User: The target is ribosomal RNA large subunit methyltransferase H from Lachnospira eligens: MRITVVCVGKIKEKFYTQAVDEYSKRLSRYCKLDIVELPDEKTPDNASDVVNEQIKNKEGERILSAIKDDAYVCALAIEGKMLDSVELSEKIDRLGIDGTSNITFVIGGSLGLADAVLKRADYKLSFSKMTFPHQLMRVILLEQIYRAYRIMKNEPYHK

The starting design is a 64-residue minibinder: GILSAELRAVFAALAPDSEGRLPSPEVRAQFGSRDHLDVVGSVIRVMMEENPQFAREIEELLRQ

Predicted starting complex, target first:
Amino acid sequence: MRITVVCVGKIKEKFYTQAVDEYSKRLSRYCKLDIVELPDEKTPDNASDVVNEQIKNKEGERILSAIKDDAYVCALAIEGKMLDSVELSEKIDRLGIDGTSNITFVIGGSLGLADAVLKRADYKLSFSKMTFPHQLMRVILLEQIYRAYRIMKNEPYHK
Amino acid sequence: GILSAELRAVFAALAPDSEGRLPSPEVRAQFGSRDHLDVVGSVIRVMMEENPQFAREIEELLRQ
């Protein structure tokens, strides 16, 4: 199983770098993990709806170009389905059983995901109704994928 | 330190306190399940084990 994380924005804080490295190391025995960092657009404070939509669309084009045609695409969106950790584990396992070899998770920038990206997605996933910093969302996603593999393999981690 | 003010606020709101008490009902209502709330606690625990500077900063934060 290849898991690709396509995300907008570069990590700039030491905590996020260290957390991503730690969970990537832990995941290496379960899957082939690729993390694709894409440039974000500068988002002006108090930008108009038109400018915000243009920014989302430009970031969305970069995301779509990074997604392989045959990937199962899971977009992280607040309006997505909130799966618990067992449900997420079962979903990833089922995709593998059904012949999916590449799951691509997509994390947008600070403005969220363009409609074109949501239309491409095969599934929309949410972890909370709260807005987290998008760099922290990357860490949260990796932890949840790691937890899913621990559950799948009956290995101690999930409390 | 390695924790920004934004991260400190998130961890203070979502991590169990020194007595193991959960976040307020209002904070918990933002999550679809107990498991999602546990994600932040699990990240904190893993990072405390792997990074002594982070462990010190978290201990100071939770002491407040």

Where do they meet?

Reply: Every structure and binding outcome here is computed, not measured. The target offers a largely nonpolar surface, including F15, Y16, Y23, F127, M130, F132 and L136, alongside charged residues such as E13, E22, R26 and R147. The binder covers it mainly with helices 1 and 3, helped by its N-terminal loop, the end of helix 2 and the loop that follows.

User: Does F to Y at position 31 of the binder leave binding unchanged?

Reply: Yes, predicted binding is about the same, and the starting design stays. This loop phenylalanine rests against the target's S128, M130 and F132. Tyrosine keeps the aromatic ring, which may be why it is tolerated, but the mutant's pose is too uncertain to confirm that.

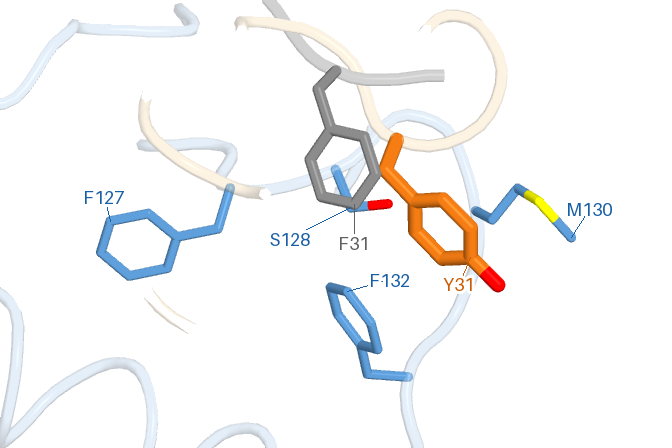
F to Y at position 31, with the old side chain gray, the new one orange, and target residues F127, S128, M130 and F132 blue. Only one of the repeated predictions is pictured each time, with dashes for its possible hydrogen bonds; the description keeps to bonds found in a majority of the models.

User: Say whether S to R at position 42 raises binding.

Reply: It doesn't; it lowers predicted binding, so serine stays. From helix 3, the serine hydrogen-bonds to the target's R147. The mutant cannot be placed reliably, but a long, positive side chain could crowd and repel that arginine.

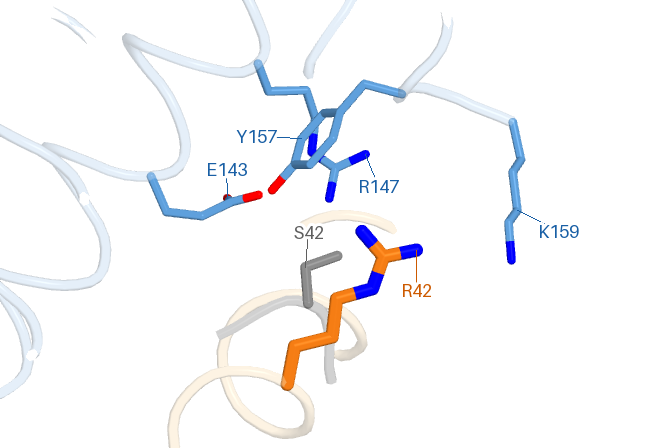
S to R at position 42, with target residues E143, R147, Y157 and K159.

User: Assess whether E to R at position 49 damages binding to the target.

Reply: It doesn't; predicted binding improves greatly, making this the best design so far. The helix 3 glutamate only grazes the target's R26, and arginine puts a like charge near it, so the local contacts don't explain the gain. Elsewhere, binder V10 meets target M130, binder F31 reaches target F127, and binder F11 moves from target F15 to L136. Target E13 loses both a hydrogen bond from binder S4 and a possibly repulsive neighbor in binder E6.

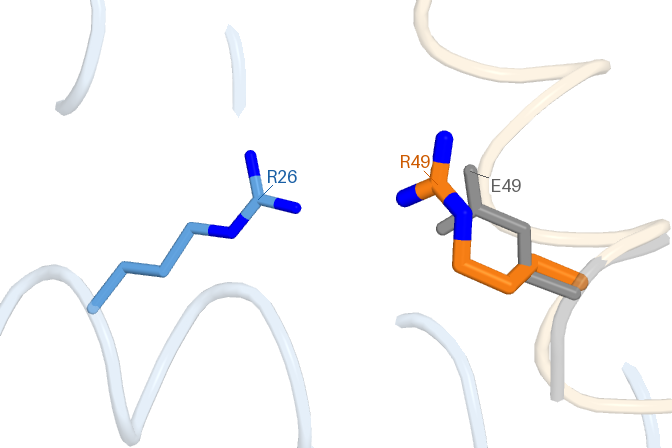
E to R at position 49, with target R26 and the old binder laid onto the new pose.

User: Does S to Y at position 33 leave binding unchanged?

Reply: No, computed binding falls far below the best design so far, and the substitution is dropped. The loop serine just brushes target D84, whereas tyrosine lies against target M82, L83 and D84. Among other shifts, however, binder I2 and L3 leave target F15, binder V10 leaves target M130, and binder D35 approaches the like-charged target D84. The bulky ring may win local contact at the expense of the wider fit.

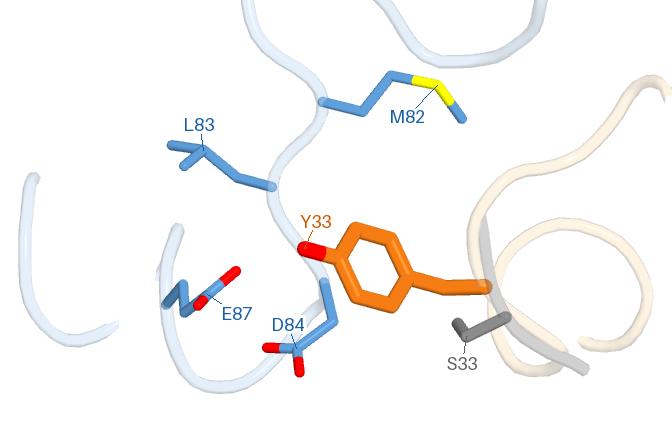
S to Y at position 33, with target residues M82, L83, D84 and E87.

User: Say whether I to E at position 2, together with F to L at position 31, raises binding.

Reply: It doesn't; the pair sharply lowers predicted binding, and neither is kept. Both positions lie in binder loops, where I2 touches target F15 and F31 nestles among target F127, S128, M130 and F132. A charge beside a nonpolar ring could hurt, as could losing an aromatic side chain. The mutant has no dependable pose, and the two effects cannot be separated.

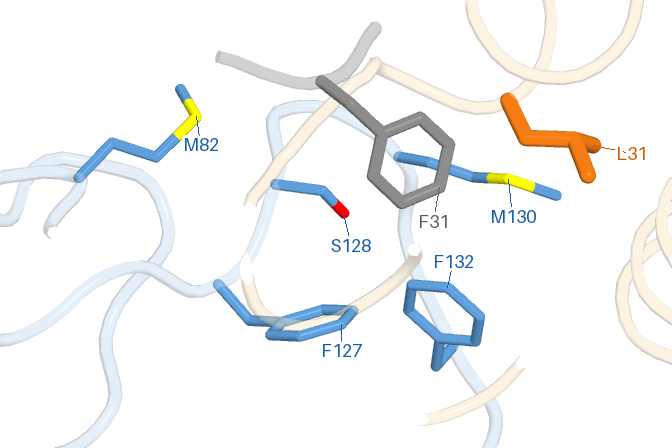
F to L at position 31, laid onto the earlier design's pose, with target residues M82, F127, S128, M130 and F132.

User: Assess whether E to M at position 6, with D to Q at position 38, damages binding.

Reply: It does; modelled binding suffers badly, so both are discarded. Binder E6, in helix 1, leans on target P133, while binder D38, in helix 3, lies at the edge of contact with target R147. Removing an acid near that arginine might cost some attraction, but the new geometry is uncertain and either substitution could be responsible.

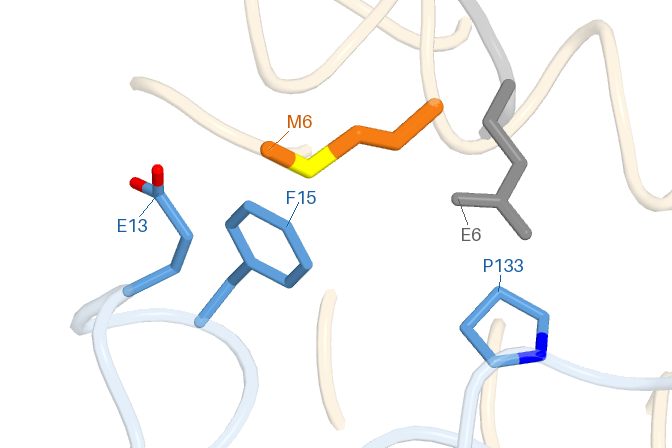
E to M at position 6, laid onto the earlier design's pose, with target residues E13, F15 and P133.

User: Does F to D at position 11 leave binding unchanged?

Reply: No, predicted binding drops steeply, and phenylalanine stays. Its ring extends from helix 1 to the target's L136. No trustworthy pose emerges for the mutant, but a short, charged aspartate is probably a poor partner for leucine, which offers nothing to replace the water around a charge.

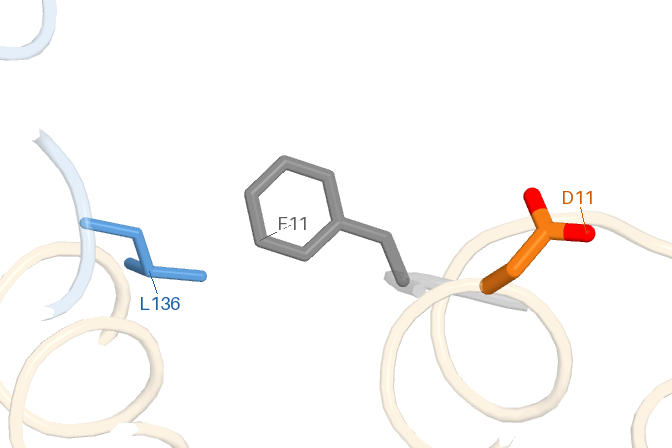
F to D at position 11, laid onto the earlier design's pose, with target L136.

User: Say whether L to F at position 3 raises binding.

Reply: It doesn't; binding is predicted to be much weaker, so leucine remains. This N-terminal loop residue sits against the target's F15. Phenylalanine is also hydrophobic, which suggests that size or shape matters here, although where the new ring would lie is unresolved.

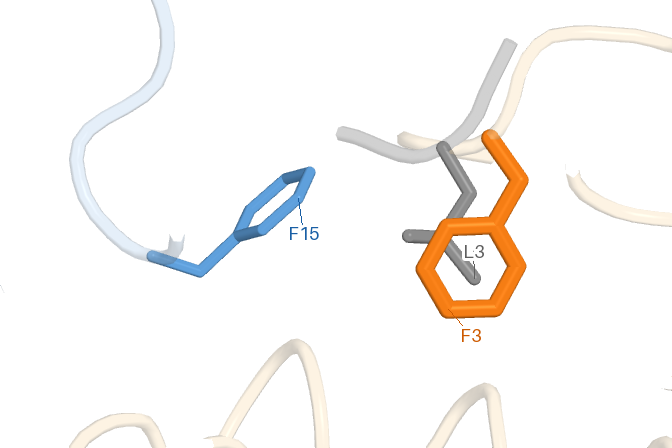
L to F at position 3, with target F15.

User: Assess whether V to Y at position 39 damages binding.

Reply: It does; computed binding suffers heavily, and the mutant is set aside. The helix 3 valine fits against the target's F127, Q144 and R147. Tyrosine may simply be too large for that space, though there is no reliable structure to show a clash.

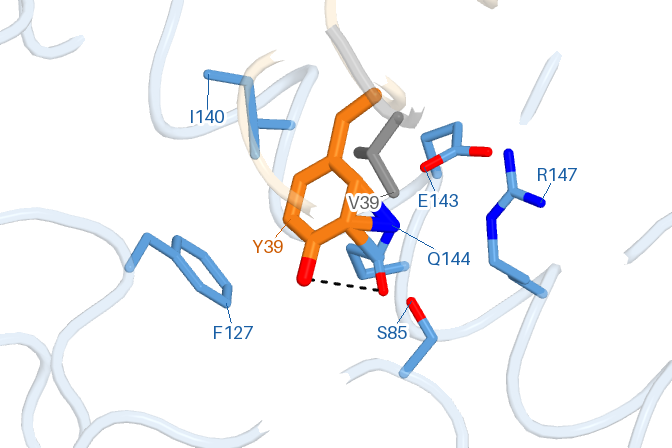
V to Y at position 39, with target residues S85, F127, I140, E143, Q144 and R147.

User: Does Q to E at position 30, plus F to Y at position 54, leave binding unchanged?

Reply: No, predicted binding goes down a long way, and neither carries forward. Binder Q30, in helix 2, forms a backbone-to-backbone hydrogen bond with target K129 and touches target M130. Binder F54, in helix 4, meets target F15. The added charge or the added hydroxyl could disturb these contacts, but the mutant's placement is unclear and neither can be singled out.

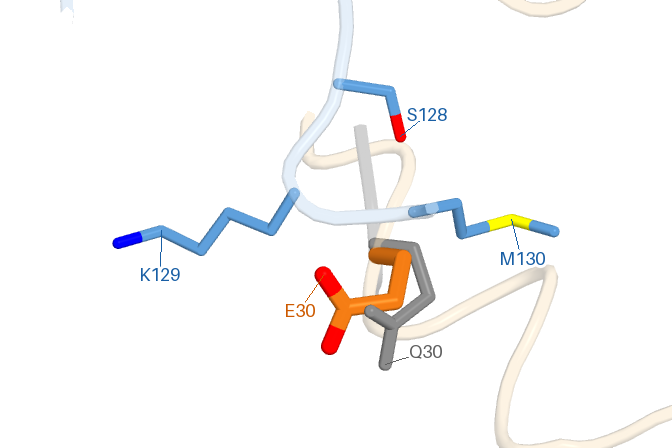
Q to E at position 30, with target residues S128, K129 and M130.

User: Say whether F to Y at position 11 raises binding.

Reply: It doesn't; it lowers modelled binding, so phenylalanine is retained. Tyrosine gives up the helix 1 contact with target L136 and finds no lasting replacement. Binder M47 gains target A19, but binder L3 loses target F15, and binder V10 and L14 lose target M130. Together with the larger loss from aspartate, this suggests that the position favors a wholly nonpolar side chain.

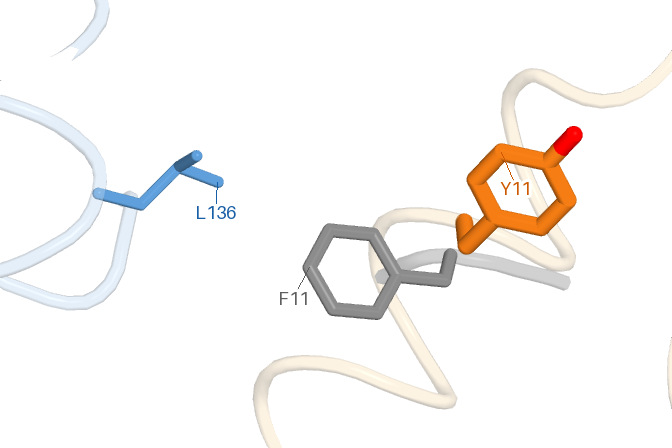
F to Y at position 11, with target L136.

User: Assess whether L to D at position 7 damages binding.

Reply: It doesn't; predicted binding improves, and D7 joins R49 in the best design so far. The helix 1 leucine touches target F15, Y16 and P133. Aspartate stays against Y16 and adds a hydrogen bond to it, while binder V10 gains target P133, binder F11 gains target Y16, and binder V46 loses target E22. The new bond and neighboring contacts plausibly outweigh placing an acid near target E13.

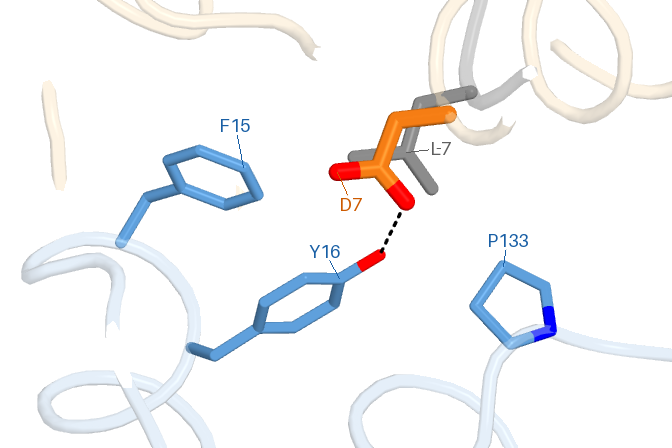
L to D at position 7, with target residues F15, Y16 and P133.

User: Does D to L at position 17, with Q to K at position 30, leave binding unchanged?

Reply: No, computed binding goes up, and both enter the best design so far. Position 17, in helix 1, has no persistent target contact before or after. In helix 2, lysine keeps glutamine's backbone hydrogen bond to target K129 and its contacts with target K129 and M130. Elsewhere, binder V39 reaches target E143 and binder S42 regains its hydrogen bond to target R147. The local contacts don't explain the improvement, and neither substitution can take the credit alone.

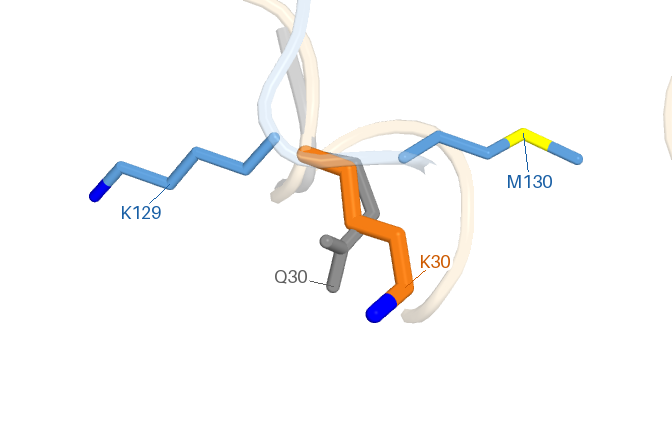
Q to K at position 30, with target residues K129 and M130.

User: Say whether R to V at position 45, with E to R at position 50, raises binding.

Reply: It doesn't; predicted binding is essentially flat, so neither is adopted. Both are in helix 3, where position 45 stays out of regular contact with the target. At position 50, arginine turns a like-charge pairing with target E22 into a salt bridge, and a backbone hydrogen bond links it to target Q18. Binder V46 also meets target E22. These contacts look favorable, yet the pair brings no clear net gain.

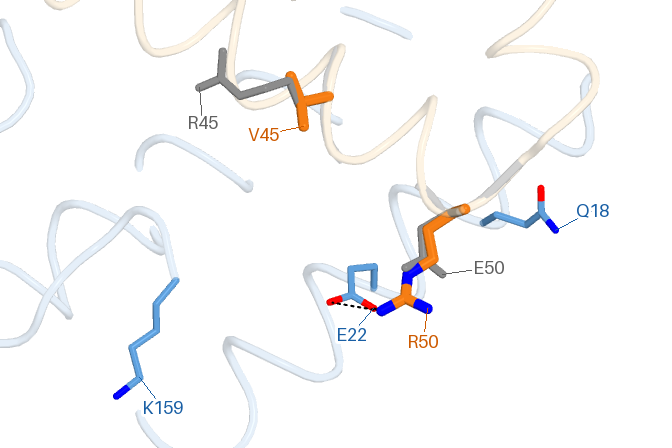
E to R at position 50 and R to V at position 45, with target residues Q18, E22 and K159.

User: Assess whether V to P at position 10 damages binding.

Reply: It doesn't; modelled binding is about stable, and valine stays. Valine touches target M130 and P133 from helix 1, while proline keeps only P133. Binder F31, V39 and V40 all gain contact with target F127, perhaps offsetting that loss and proline's tendency to disturb helices.

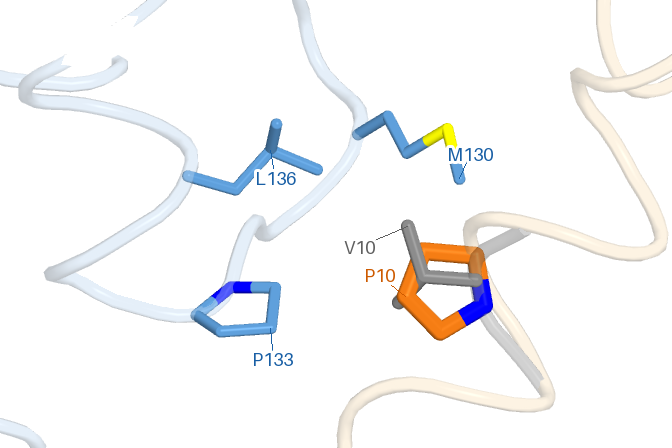
V to P at position 10, with target residues M130, P133 and L136.

User: Does V to S at position 46 leave binding unchanged?

Reply: Yes, the prediction is roughly unchanged, and the substitution is not carried forward. Both side chains reach from helix 3 to the target's Y23, and binder M47 picks up target A19. This contact appears to tolerate a small polar residue.

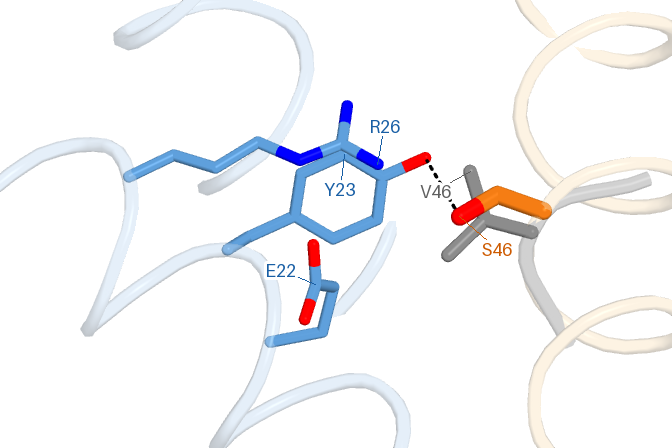
V to S at position 46, with target residues E22, Y23 and R26.

User: Say whether G to N at position 32 raises binding.

Reply: It doesn't; computed binding stays about level, so glycine remains. The loop glycine scarcely reaches the target's M82, whereas asparagine settles against it. A polar amide may have little to gain from a nonpolar methionine.

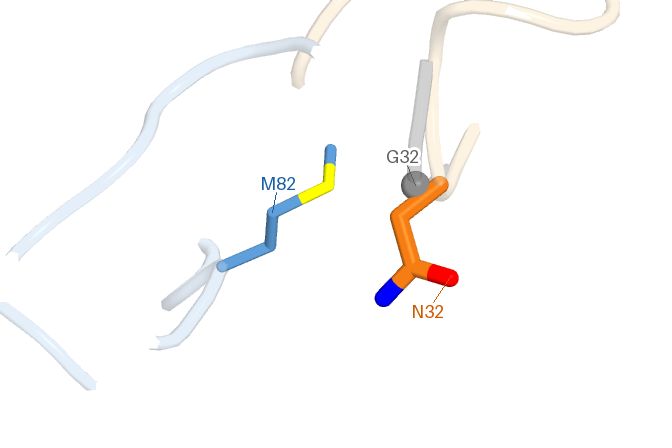
G to N at position 32, with target M82.

User: Which design is best overall?

Reply: It combines L to D at position 7, D to L at position 17, Q to K at position 30 and E to R at position 49. It is predicted to bind far better than the starting design, and its interface is modelled with confidence.

Its sequence is: GILSAEDRAVFAALAPLSEGRLPSPEVRAKFGSRDHLDVVGSVIRVMMRENPQFAREIEELLRQ

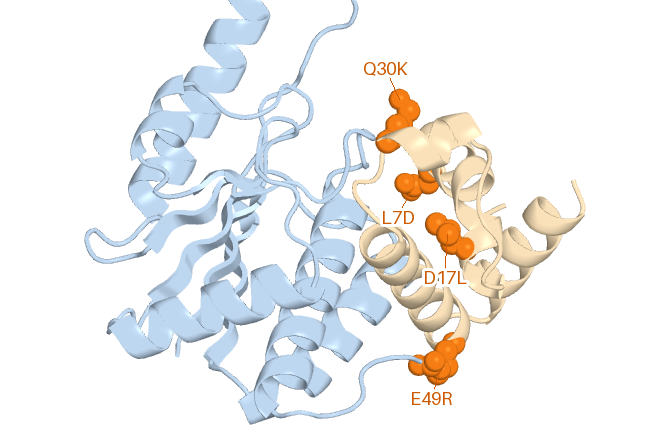
The whole final complex, with the target pale blue, the binder pale orange, and side chains that differ from the start as orange spheres.

User: What does this target want from a binder?

Reply: The predictions favor well-fitted nonpolar side chains over the target's hydrophobic patches. Binder I2, L3, M47 and F54 surround target F15, binder F11 meets target Y16 and L136, and binder V10, L14 and F31 cover the stretch from target M130 to P133. On helix 3, compact valines at positions 39 and 43 sit against the target helix bearing E143.

Around these, the favored design places hydrogen bonds: binder D7 to target Y16, binder D35 to target S85, binder H36 to the backbone of target L83, binder S42 to target R147, and the backbone of binder K30 to that of target K129. The predictions also favor binder R49, and L17 with K30 as a pair, though their direct contacts don't show why.

They disfavor aspartate or tyrosine at binder position 11, bulky aromatics at positions 3, 33 and 39, and arginine at position 42. Positions 10, 32 and 46 tolerate the substitutions tried without benefiting. An added contact, even a salt bridge, is best judged by how the whole interface fares.